A nanobody against a haloarchaeal peroxiredoxin

The surface covered by this nanobody was a patch of loops, strands and helix on a thioredoxin-dependent peroxiredoxin from unclassified Halobacteriales. It was rich in acidic side chains, with a few arginines and nonpolar stretches among them. Nothing was measured experimentally: all structures and binding effects were computational predictions.

Target sequence: MLSEGDTAPDFVLPGTDGDEIGLFALADALEQGPAVIAFYRFDFHPACTDQVCAIRDLEWFEFMAGTRTVAISTDSAFSHRAFAREHDIDFPLLSDDTGTVSDTYGVLSDGVADHGLVSNRATFVVDTDWTVRYAWAADDLDDKPDLRPVKRTLESMA

Starting nanobody: EVQLQASGGGLVQPGGSLRLSCAASGIDVSRVSMSWYRQAPGKQREVVATIRKIGIEGYQDSVEGRFTISRDMAKNTVYLQMNSLKPEDTAVYFCNAVEYSLRLRSYWGQGTQVTVSS

A model of the two together, with the target as the first chain:
């Protein structure tokens, strides 16, 4: 898994903003501000829904200085669009259907519920200079992300 | 072309009220995150209030309970109602829009001066 101080790998992934399906380029987002990147296992799974909705429910102003929040799973962008519409997710959901980006971030699982390509639950903050400023990954299926350190990290970078 | 026009600033006594307006064109205020920022002389620009596309509002601790962000979809305009104004609220206020597209876009309006003094 990537650690604080590492250089974040670049990527371009398909995804959705809840309406359109298109491409998201990390390089474009980092030109505007830091990125919060959340990996999760499955669209519509209750624990993953709770994770993504908790991110949705954050007050925005810590993220508003050009900060881009995205969430990534190996589900298709079509599954993501349905998931976003069902839960009013207002940030991009990206499809890592090959597992390649999850693997380069060191968060690809060996399989979950007989699915071979599954992203582990993880959270990264990437600065505009491509430096990882925060990294966390779940050790087991029940670990929940703590968003307070993410907020503190973004505040220290403002 | 996206344009954000902030207005409604002025000179007010402590305890007074002002309402700032941010008229938008080229972008739909119901489909973006809208924010008010402020910058006092010699200070960094800071976020004051935000209203997200989905209607969730957020406020800086120092203004919570005194300031209210709102939007008028018919006029494509976002407001900041500022009550119980204090001298420390003196700053240039800017509106900002962030598009939730896959290509993140951020737009800034020109500032409007708010001065709170006796």
């Amino acid at each position: 898994m990537l650690s604080e101080g590492d250089t974040a790998p670049d990527f371009v992934l398909p995804g959705t903003d809840g309406d359109e399906i298109g491409l998201f380029a990390l390089a474009d987002a980092l030109e505007q501000g830091p990125a919060v990147i959340a990996f999760y296992r499955f669209d519509f799974h209750p624990a993953c829904t709770d994770q993504v909705c908790a991110i949705r429910d954050l007050e925005w102003f810590e993220f508003m200085a050009g900060t881009r929040t995205v969430a990534i799973s190996t589900d298709s962008a079509f599954s993501h669009r349905a998931f976003a519409r069902e839960h009013d997710i207002d940030f991009p959901l990206l499809s890592d259907d090959t597992g390649t980006v999850s693997d380069t971030y060191g968060v690809l699982s060996d399989g979950v519920a007989d699915h071979g390509l599954v992203s582990n639950r993880a959270t990264f903050v990437v600065d505009t200079d491509w430096t990882v400023r925060y990294a966390w990954a779940a050790d087991d299926l029940d670990d929940k992300p703590d968003l307070r350190p993410v907020k503190r990290t973004l505040e220290s970078m403002a | 072309e996206v344009q954000l026009q902030a207005s409604g600033g002025g000179l007010v006594q402590p305890g007074g009220s002002l309402r700032l307006s941010c008229a938008a064109s080229g972008i739909d205020v119901s489909r973006v995150s809208m924010s008010w920022y402020r910058q006092a002389p010699g200070k960094q620009r800071e976020v004051v209030a935000t209203i997200r596309k989905i209607g969730i509002e957020g406020y800086q601790d120092s203004v919570e309970g005194r300031f209210t962000i709102s939007r008028d979809m018919a006029k494509n305009t976002v407001y900041l109602q500022m009550n119980s104004l204090k001298p420390e609220d003196t700053a240039v206020y800017f509106c900002n829009a962030v598009e939730y597209s896959l290509r993140l876009r951020s737009y800034w309006g020109q500032g409007t001066q708010v001065t709170v003094s006796s």

Residues were numbered sequentially along each chain, not by an antibody convention. Each candidate was made by substitution in the current lead, the best nanobody so far, and compared with it.

Candidate 1 was Ile54→His + Gly58→Tyr + Leu102→Ile + Ser106→Tyr. In CDR2, Ile54 had packed against target Arg56 and Asp90, and Gly58 had grazed target Phe61. In CDR3, Leu102 had rested on target Gly15, Thr16, Gly22 and Pro92, and Ser106 had brushed target Gln32. Predicted binding went down, and the starting design remained the lead. No reliable pose emerged. Disturbing two nonpolar contacts was a plausible cause, though the added tyrosines could also have interfered.

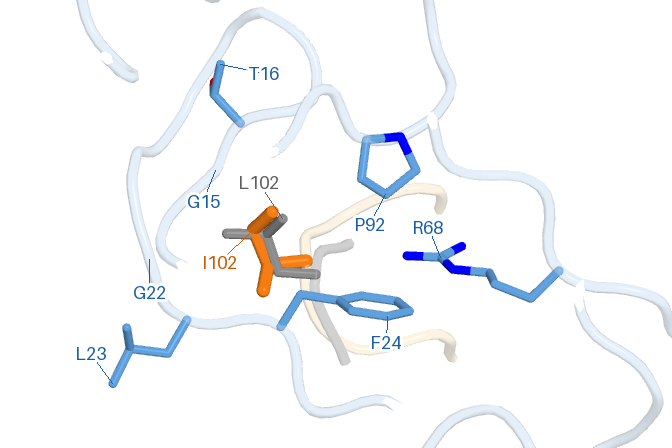
Leu102→Ile near target Gly15, Thr16, Gly22 and Pro92, with the old side chain gray, the new one orange and the target's residues blue. Dashes in these pictures mark polar contacts in a single prediction; the discussion ignores those that don't recur across predictions.

Candidate 2 was Arg52→Leu + Ile54→Glu + Arg103→Ser. Arg52 of CDR2 had formed a salt bridge with target Asp90 and hydrogen bonds to the backbone of target Arg56 and Leu58. Ile54 had packed alongside, while Arg103 of CDR3 had just reached target Arg68. This variant was predicted to bind more loosely and was dropped. Its placement was uncertain. Removing Asp90's charged partner while bringing another carboxylate close probably spoiled the charge match.

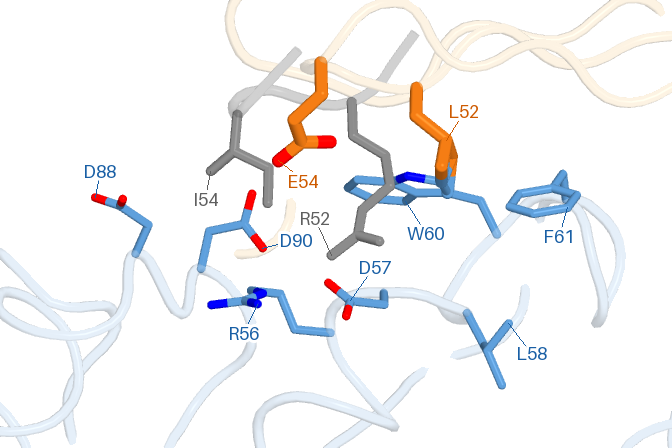
Arg52→Leu + Ile54→Glu, with target Arg56, Leu58 and Asp90.

Candidate 3 was Ser33→Val + Lys53→Arg + Tyr100→Glu + Ser101→Gly. Ser33 of CDR1 had lacked a steady contact, and Lys53 of CDR2 had skimmed target Asp17. In CDR3, Tyr100 had leaned on target Asp90, and the Ser101 backbone had hydrogen-bonded to target Arg68. The set seemed inconsequential for predicted binding, so the lead stood. Arg53 hydrogen-bonded to the Asp17 backbone and packed on Asp90, Gly101 kept the backbone bond, and Val33 found no partner. Glu100 lay near the like-charged Asp90, perhaps offsetting any gain.

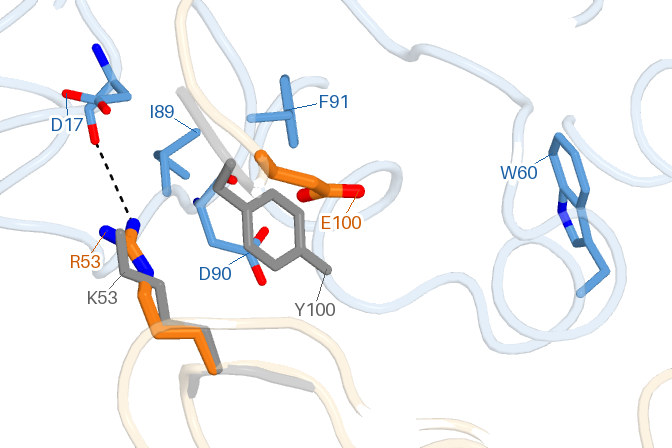
Tyr100→Glu + Lys53→Arg, with target Asp17 and Asp90.

Candidate 4 was Thr50→Asn + Tyr59→Leu, both in CDR2. Each old residue had lightly touched target Phe61, and Thr50 also target Met64. Once these were made, the modelled interaction was preserved and the lead was unchanged. Both new side chains still grazed Phe61, suggesting a tolerant edge of the interface.

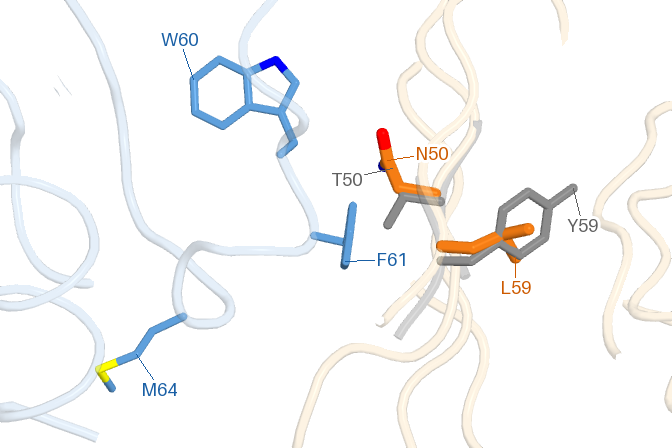
Thr50→Asn + Tyr59→Leu, with target Trp60, Phe61 and Met64.

Candidate 5 was Val29→Ile, at a CDR1 position with no regular target contact. Predicted binding stayed put, and valine was retained. Ile29 did not engage the target either, so its extra carbon apparently had nothing to bury there.

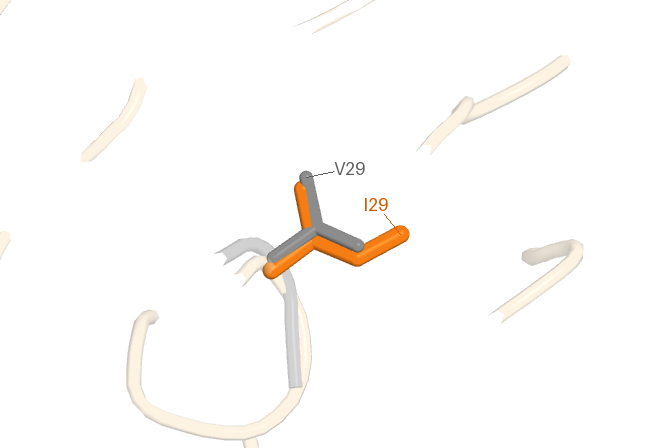
Val29→Ile, with no target residue close enough to be drawn.

Candidate 6 was Glu57→Ile + Tyr100→Asn. Glu57 of CDR2 had held no steady contact, whereas Tyr100 had packed on target Asp90. With this pair, the nanobody was predicted to bind more tightly, and it became the current lead. Ile57 just touched target Glu59, and Asn100 made no lasting contact. Shedding a negative charge near an acidic surface may have helped, but neither substitution was tested alone.

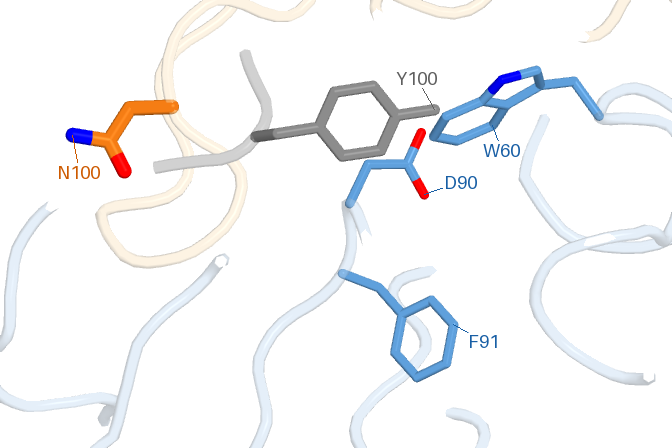
Tyr100→Asn, with target Trp60, Asp90 and Phe91.

Candidate 7 was Ser33→Thr + Thr50→Arg + Arg52→Gln + Gly58→Arg. Ser33 had been free of the target, Thr50 had brushed target Phe61, and Gly58 had brushed target Glu59 and Phe61. Arg52 had held target Asp90 and the backbone of target Arg56 and Leu58. The combination appeared strongly unfavorable to predicted binding and was discarded. No dependable pose was found. Neutral glutamine could not replace the salt bridge, and two long arginines may have crowded Phe61, but their shares could not be separated.

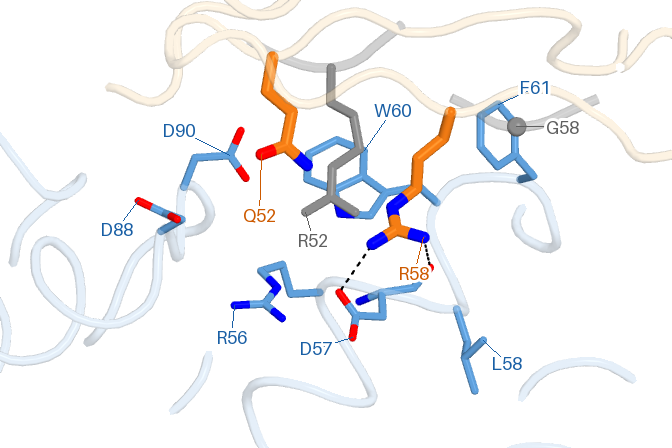
Arg52→Gln + Gly58→Arg, with target Arg56, Leu58, Phe61 and Asp90.

Candidate 8 was Thr50→Ser + Ile57→Ala + Ser101→Asn + Leu104→Val. Thr50 had grazed target Phe61, Ile57 target Glu59, and Ser101 target Asp17 and Pro92. Leu104 of CDR3 had packed on target Phe24, Ala29 and Arg68, with a backbone hydrogen bond to target Gln32. The computed interaction remained much as in the current lead, which was kept. Ser50 lost contact, Ala57 still grazed Glu59, Asn101 packed on Asp17, and Val104 lay against Gln32 and Arg68. Nonpolar bulk at 57 and 104 seemed dispensable, unless new packing, including binder Ile56 on target Glu59, compensated.

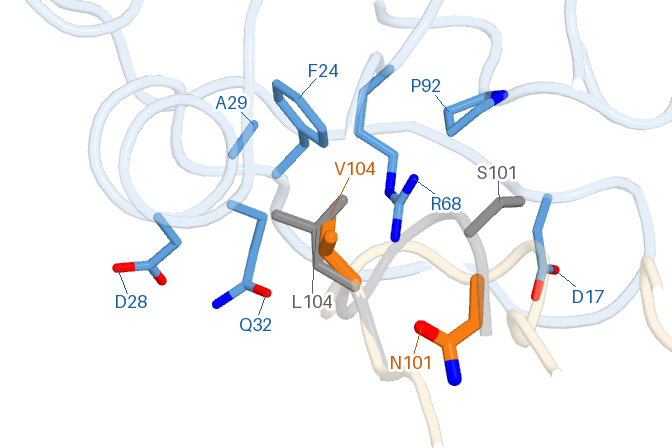
Leu104→Val + Ser101→Asn, with target Asp17, Phe24, Gln32 and Arg68.

Candidate 9 was Thr50→Ala, where threonine had made only glancing contact with target Phe61. Expected binding held level, and the lead stayed. Ala50 made no steady contact. Together with the asparagine and serine variants, this suggested that several small side chains served equally well.

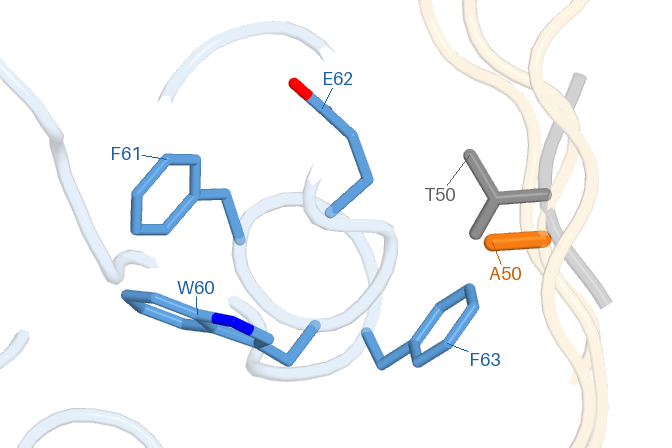
Thr50→Ala, with target Trp60, Phe61 and Glu62.

Candidate 10 was Arg103→Thr in CDR3, where the arginine had no steady partner in the current lead. The variant was predicted to bind more tightly and took over as lead. Thr103 lightly touched target Leu23. Elsewhere, binder Lys53 gained a salt bridge to target Asp19, and framework Tyr37 lost its packing on target Ala65. The shorter side chain may have let the loops settle differently. Serine here had been part of a weaker candidate, but one that also lost Arg52 and Ile54.

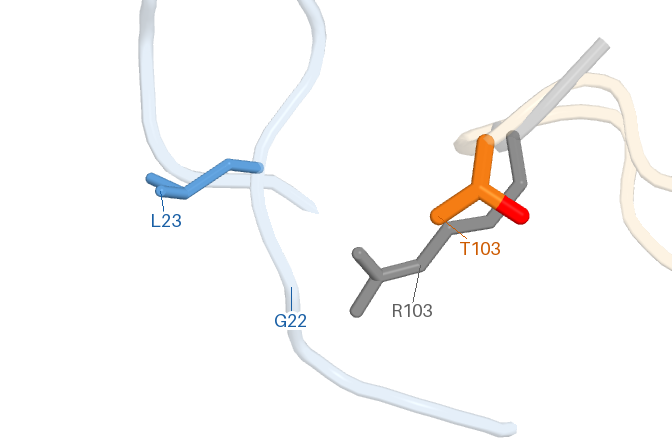
Arg103→Thr, with target Gly22 and Leu23.

Candidate 11 was Lys53→Arg. The lysine had formed salt bridges with target Asp17 and Asp19 and packed on target Asp90. The substitution seemed to matter little for predicted binding and was not adopted. Arg53 kept the Asp17 bridge and Asp90 packing, but traded the Asp19 bridge for a hydrogen bond to the Asp17 backbone. Either cation apparently suited these acidic loops.

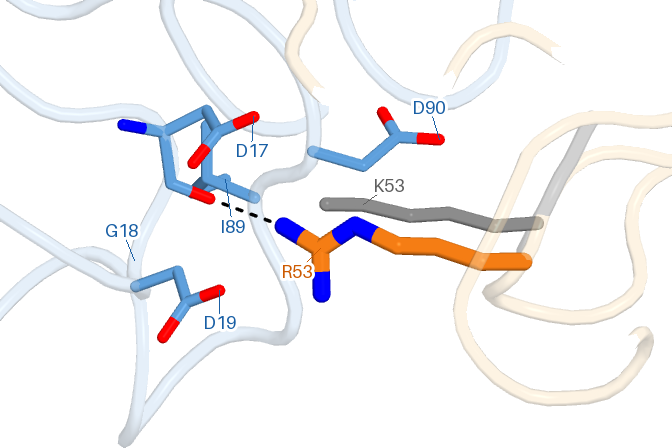
Lys53→Arg, with target Asp17, Asp19 and Asp90.

Candidate 12 was Lys53→Arg + Glu99→His + Ser101→Gly. Lys53 had engaged the same three aspartates, Glu99 of CDR3 had lacked a partner, and Ser101 had packed on target Pro92. After these changes the modelled interaction was about as strong, leaving the lead in place. Arg53 bonded to the target Asp17 backbone without salt bridges, and His99 grazed Asp17. The Gly101 backbone and binder Asn100 hydrogen-bonded to target Arg68. Lost packing, including binder Leu102 on Pro92, may have cancelled these gains.

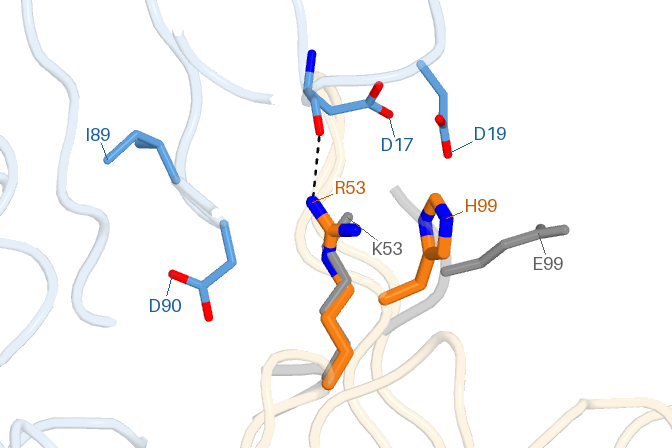
Lys53→Arg + Glu99→His, with target Asp17, Asp19 and Asp90.

Candidate 13 was Arg31→Lys + Ser33→Asp + Ser101→Gly. In CDR1, Arg31 had formed a salt bridge with target Asp19 and Ser33 had made no steady contact, while Ser101 had rested on target Pro92. Predicted binding went up, and all three were carried forward. Gly101 and Asn100 hydrogen-bonded to target Arg68, as they had in candidate 12 without net benefit. Lys31 lost contact, Lys53 lost both salt bridges, and Asp33 sat near the like-charged target Asp90. The contacts did not explain the improvement.

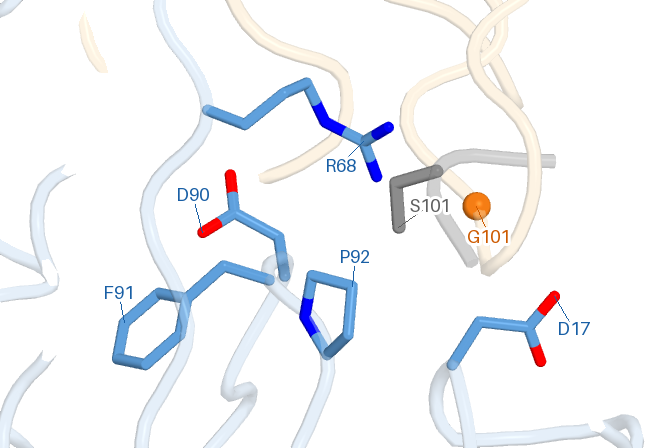
Ser101→Gly, with target Arg68, Asp90 and Pro92.

Candidate 14 was Glu99→His alone, the glutamate still having no regular target contact. This variant was expected to bind as before, and the current lead was retained. His99 only brushed target Asp17, probably too lightly to matter.

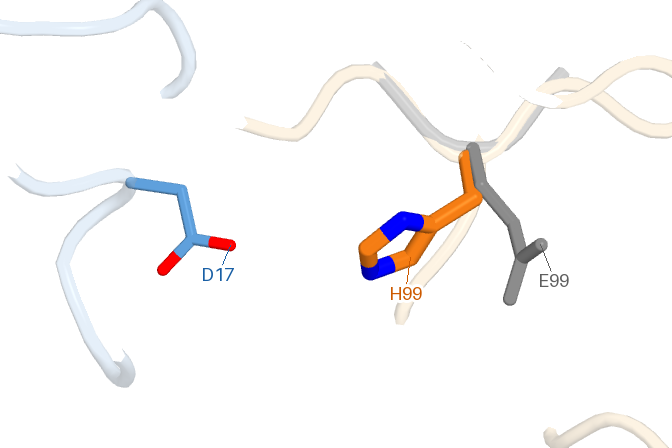
Glu99→His, with target Asp17.

Candidate 15 was Lys53→Arg + Glu99→His + Leu104→Arg + Arg105→Glu. Lys53 had packed on target Asp90, and Leu104 on target Gln32 and Arg68. Glu99 and Arg105, both in CDR3, had lacked steady partners. The set appeared favorable to predicted binding and became the lead. Arg53 added a hydrogen bond to the target Asp17 backbone. Arg104 packed on target Gly66 and Arg68 and hydrogen-bonded through its backbone to Gln32, while His99 and Glu105 stayed unengaged. Since the first two substitutions had made little difference earlier, the gain plausibly came from 104 or 105, perhaps through arginine's longer reach.

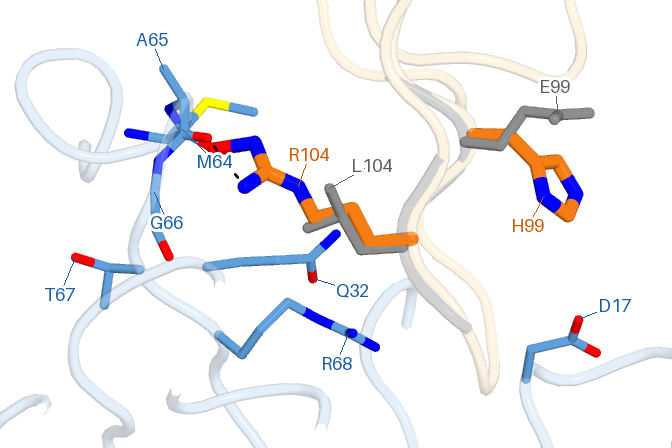
Leu104→Arg + Glu99→His, with target Asp17, Gln32, Gly66 and Arg68.

Candidate 15 was the best design overall, with a confidently modelled interface and predicted binding far better than at the start. It combined the substitutions of candidates 6, 10, 13 and 15.

Final nanobody: EVQLQASGGGLVQPGGSLRLSCAASGIDVSKVDMSWYRQAPGKQREVVATIRRIGIIGYQDSVEGRFTISRDMAKNTVYLQMNSLKPEDTAVYFCNAVHNGLTRESYWGQGTQVTVSS

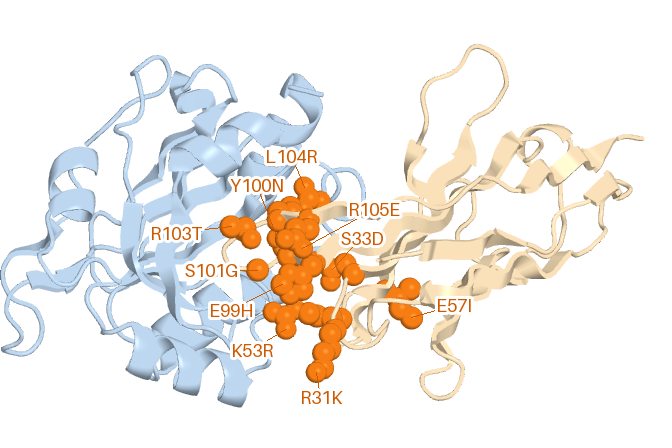
The final complex, with the target pale blue, the binder pale orange and the side chains that differ from the start as orange spheres.

The predictions favored an interface carried by CDR2 and CDR3. In CDR2, that meant arginine at 52 to pair with target Asp90 and bond to the target Arg56 backbone, lysine or arginine at 53 beside target Asp17, and nonpolar isoleucines at 54 and 56 against target Arg56. In CDR3, they favored Asn100 and the Gly101 backbone bonding to target Arg68, and leucine at 102 over target Gly15, Thr16 and Ile21 to Leu23. Threonine was preferred to arginine at 103, the only improvement isolated to a single substitution. Position 104 accepted leucine, valine or arginine against target Gln32 and Arg68, and a small residue sufficed at 50.

The changes to avoid were replacing Arg52, Ile54 or Leu102 and adding bulk at 50 or 58 near target Phe61, although each was tested only in combination. Charge matching alone was a poor guide on this acidic surface, since predicted binding improved even when peripheral salt bridges were lost.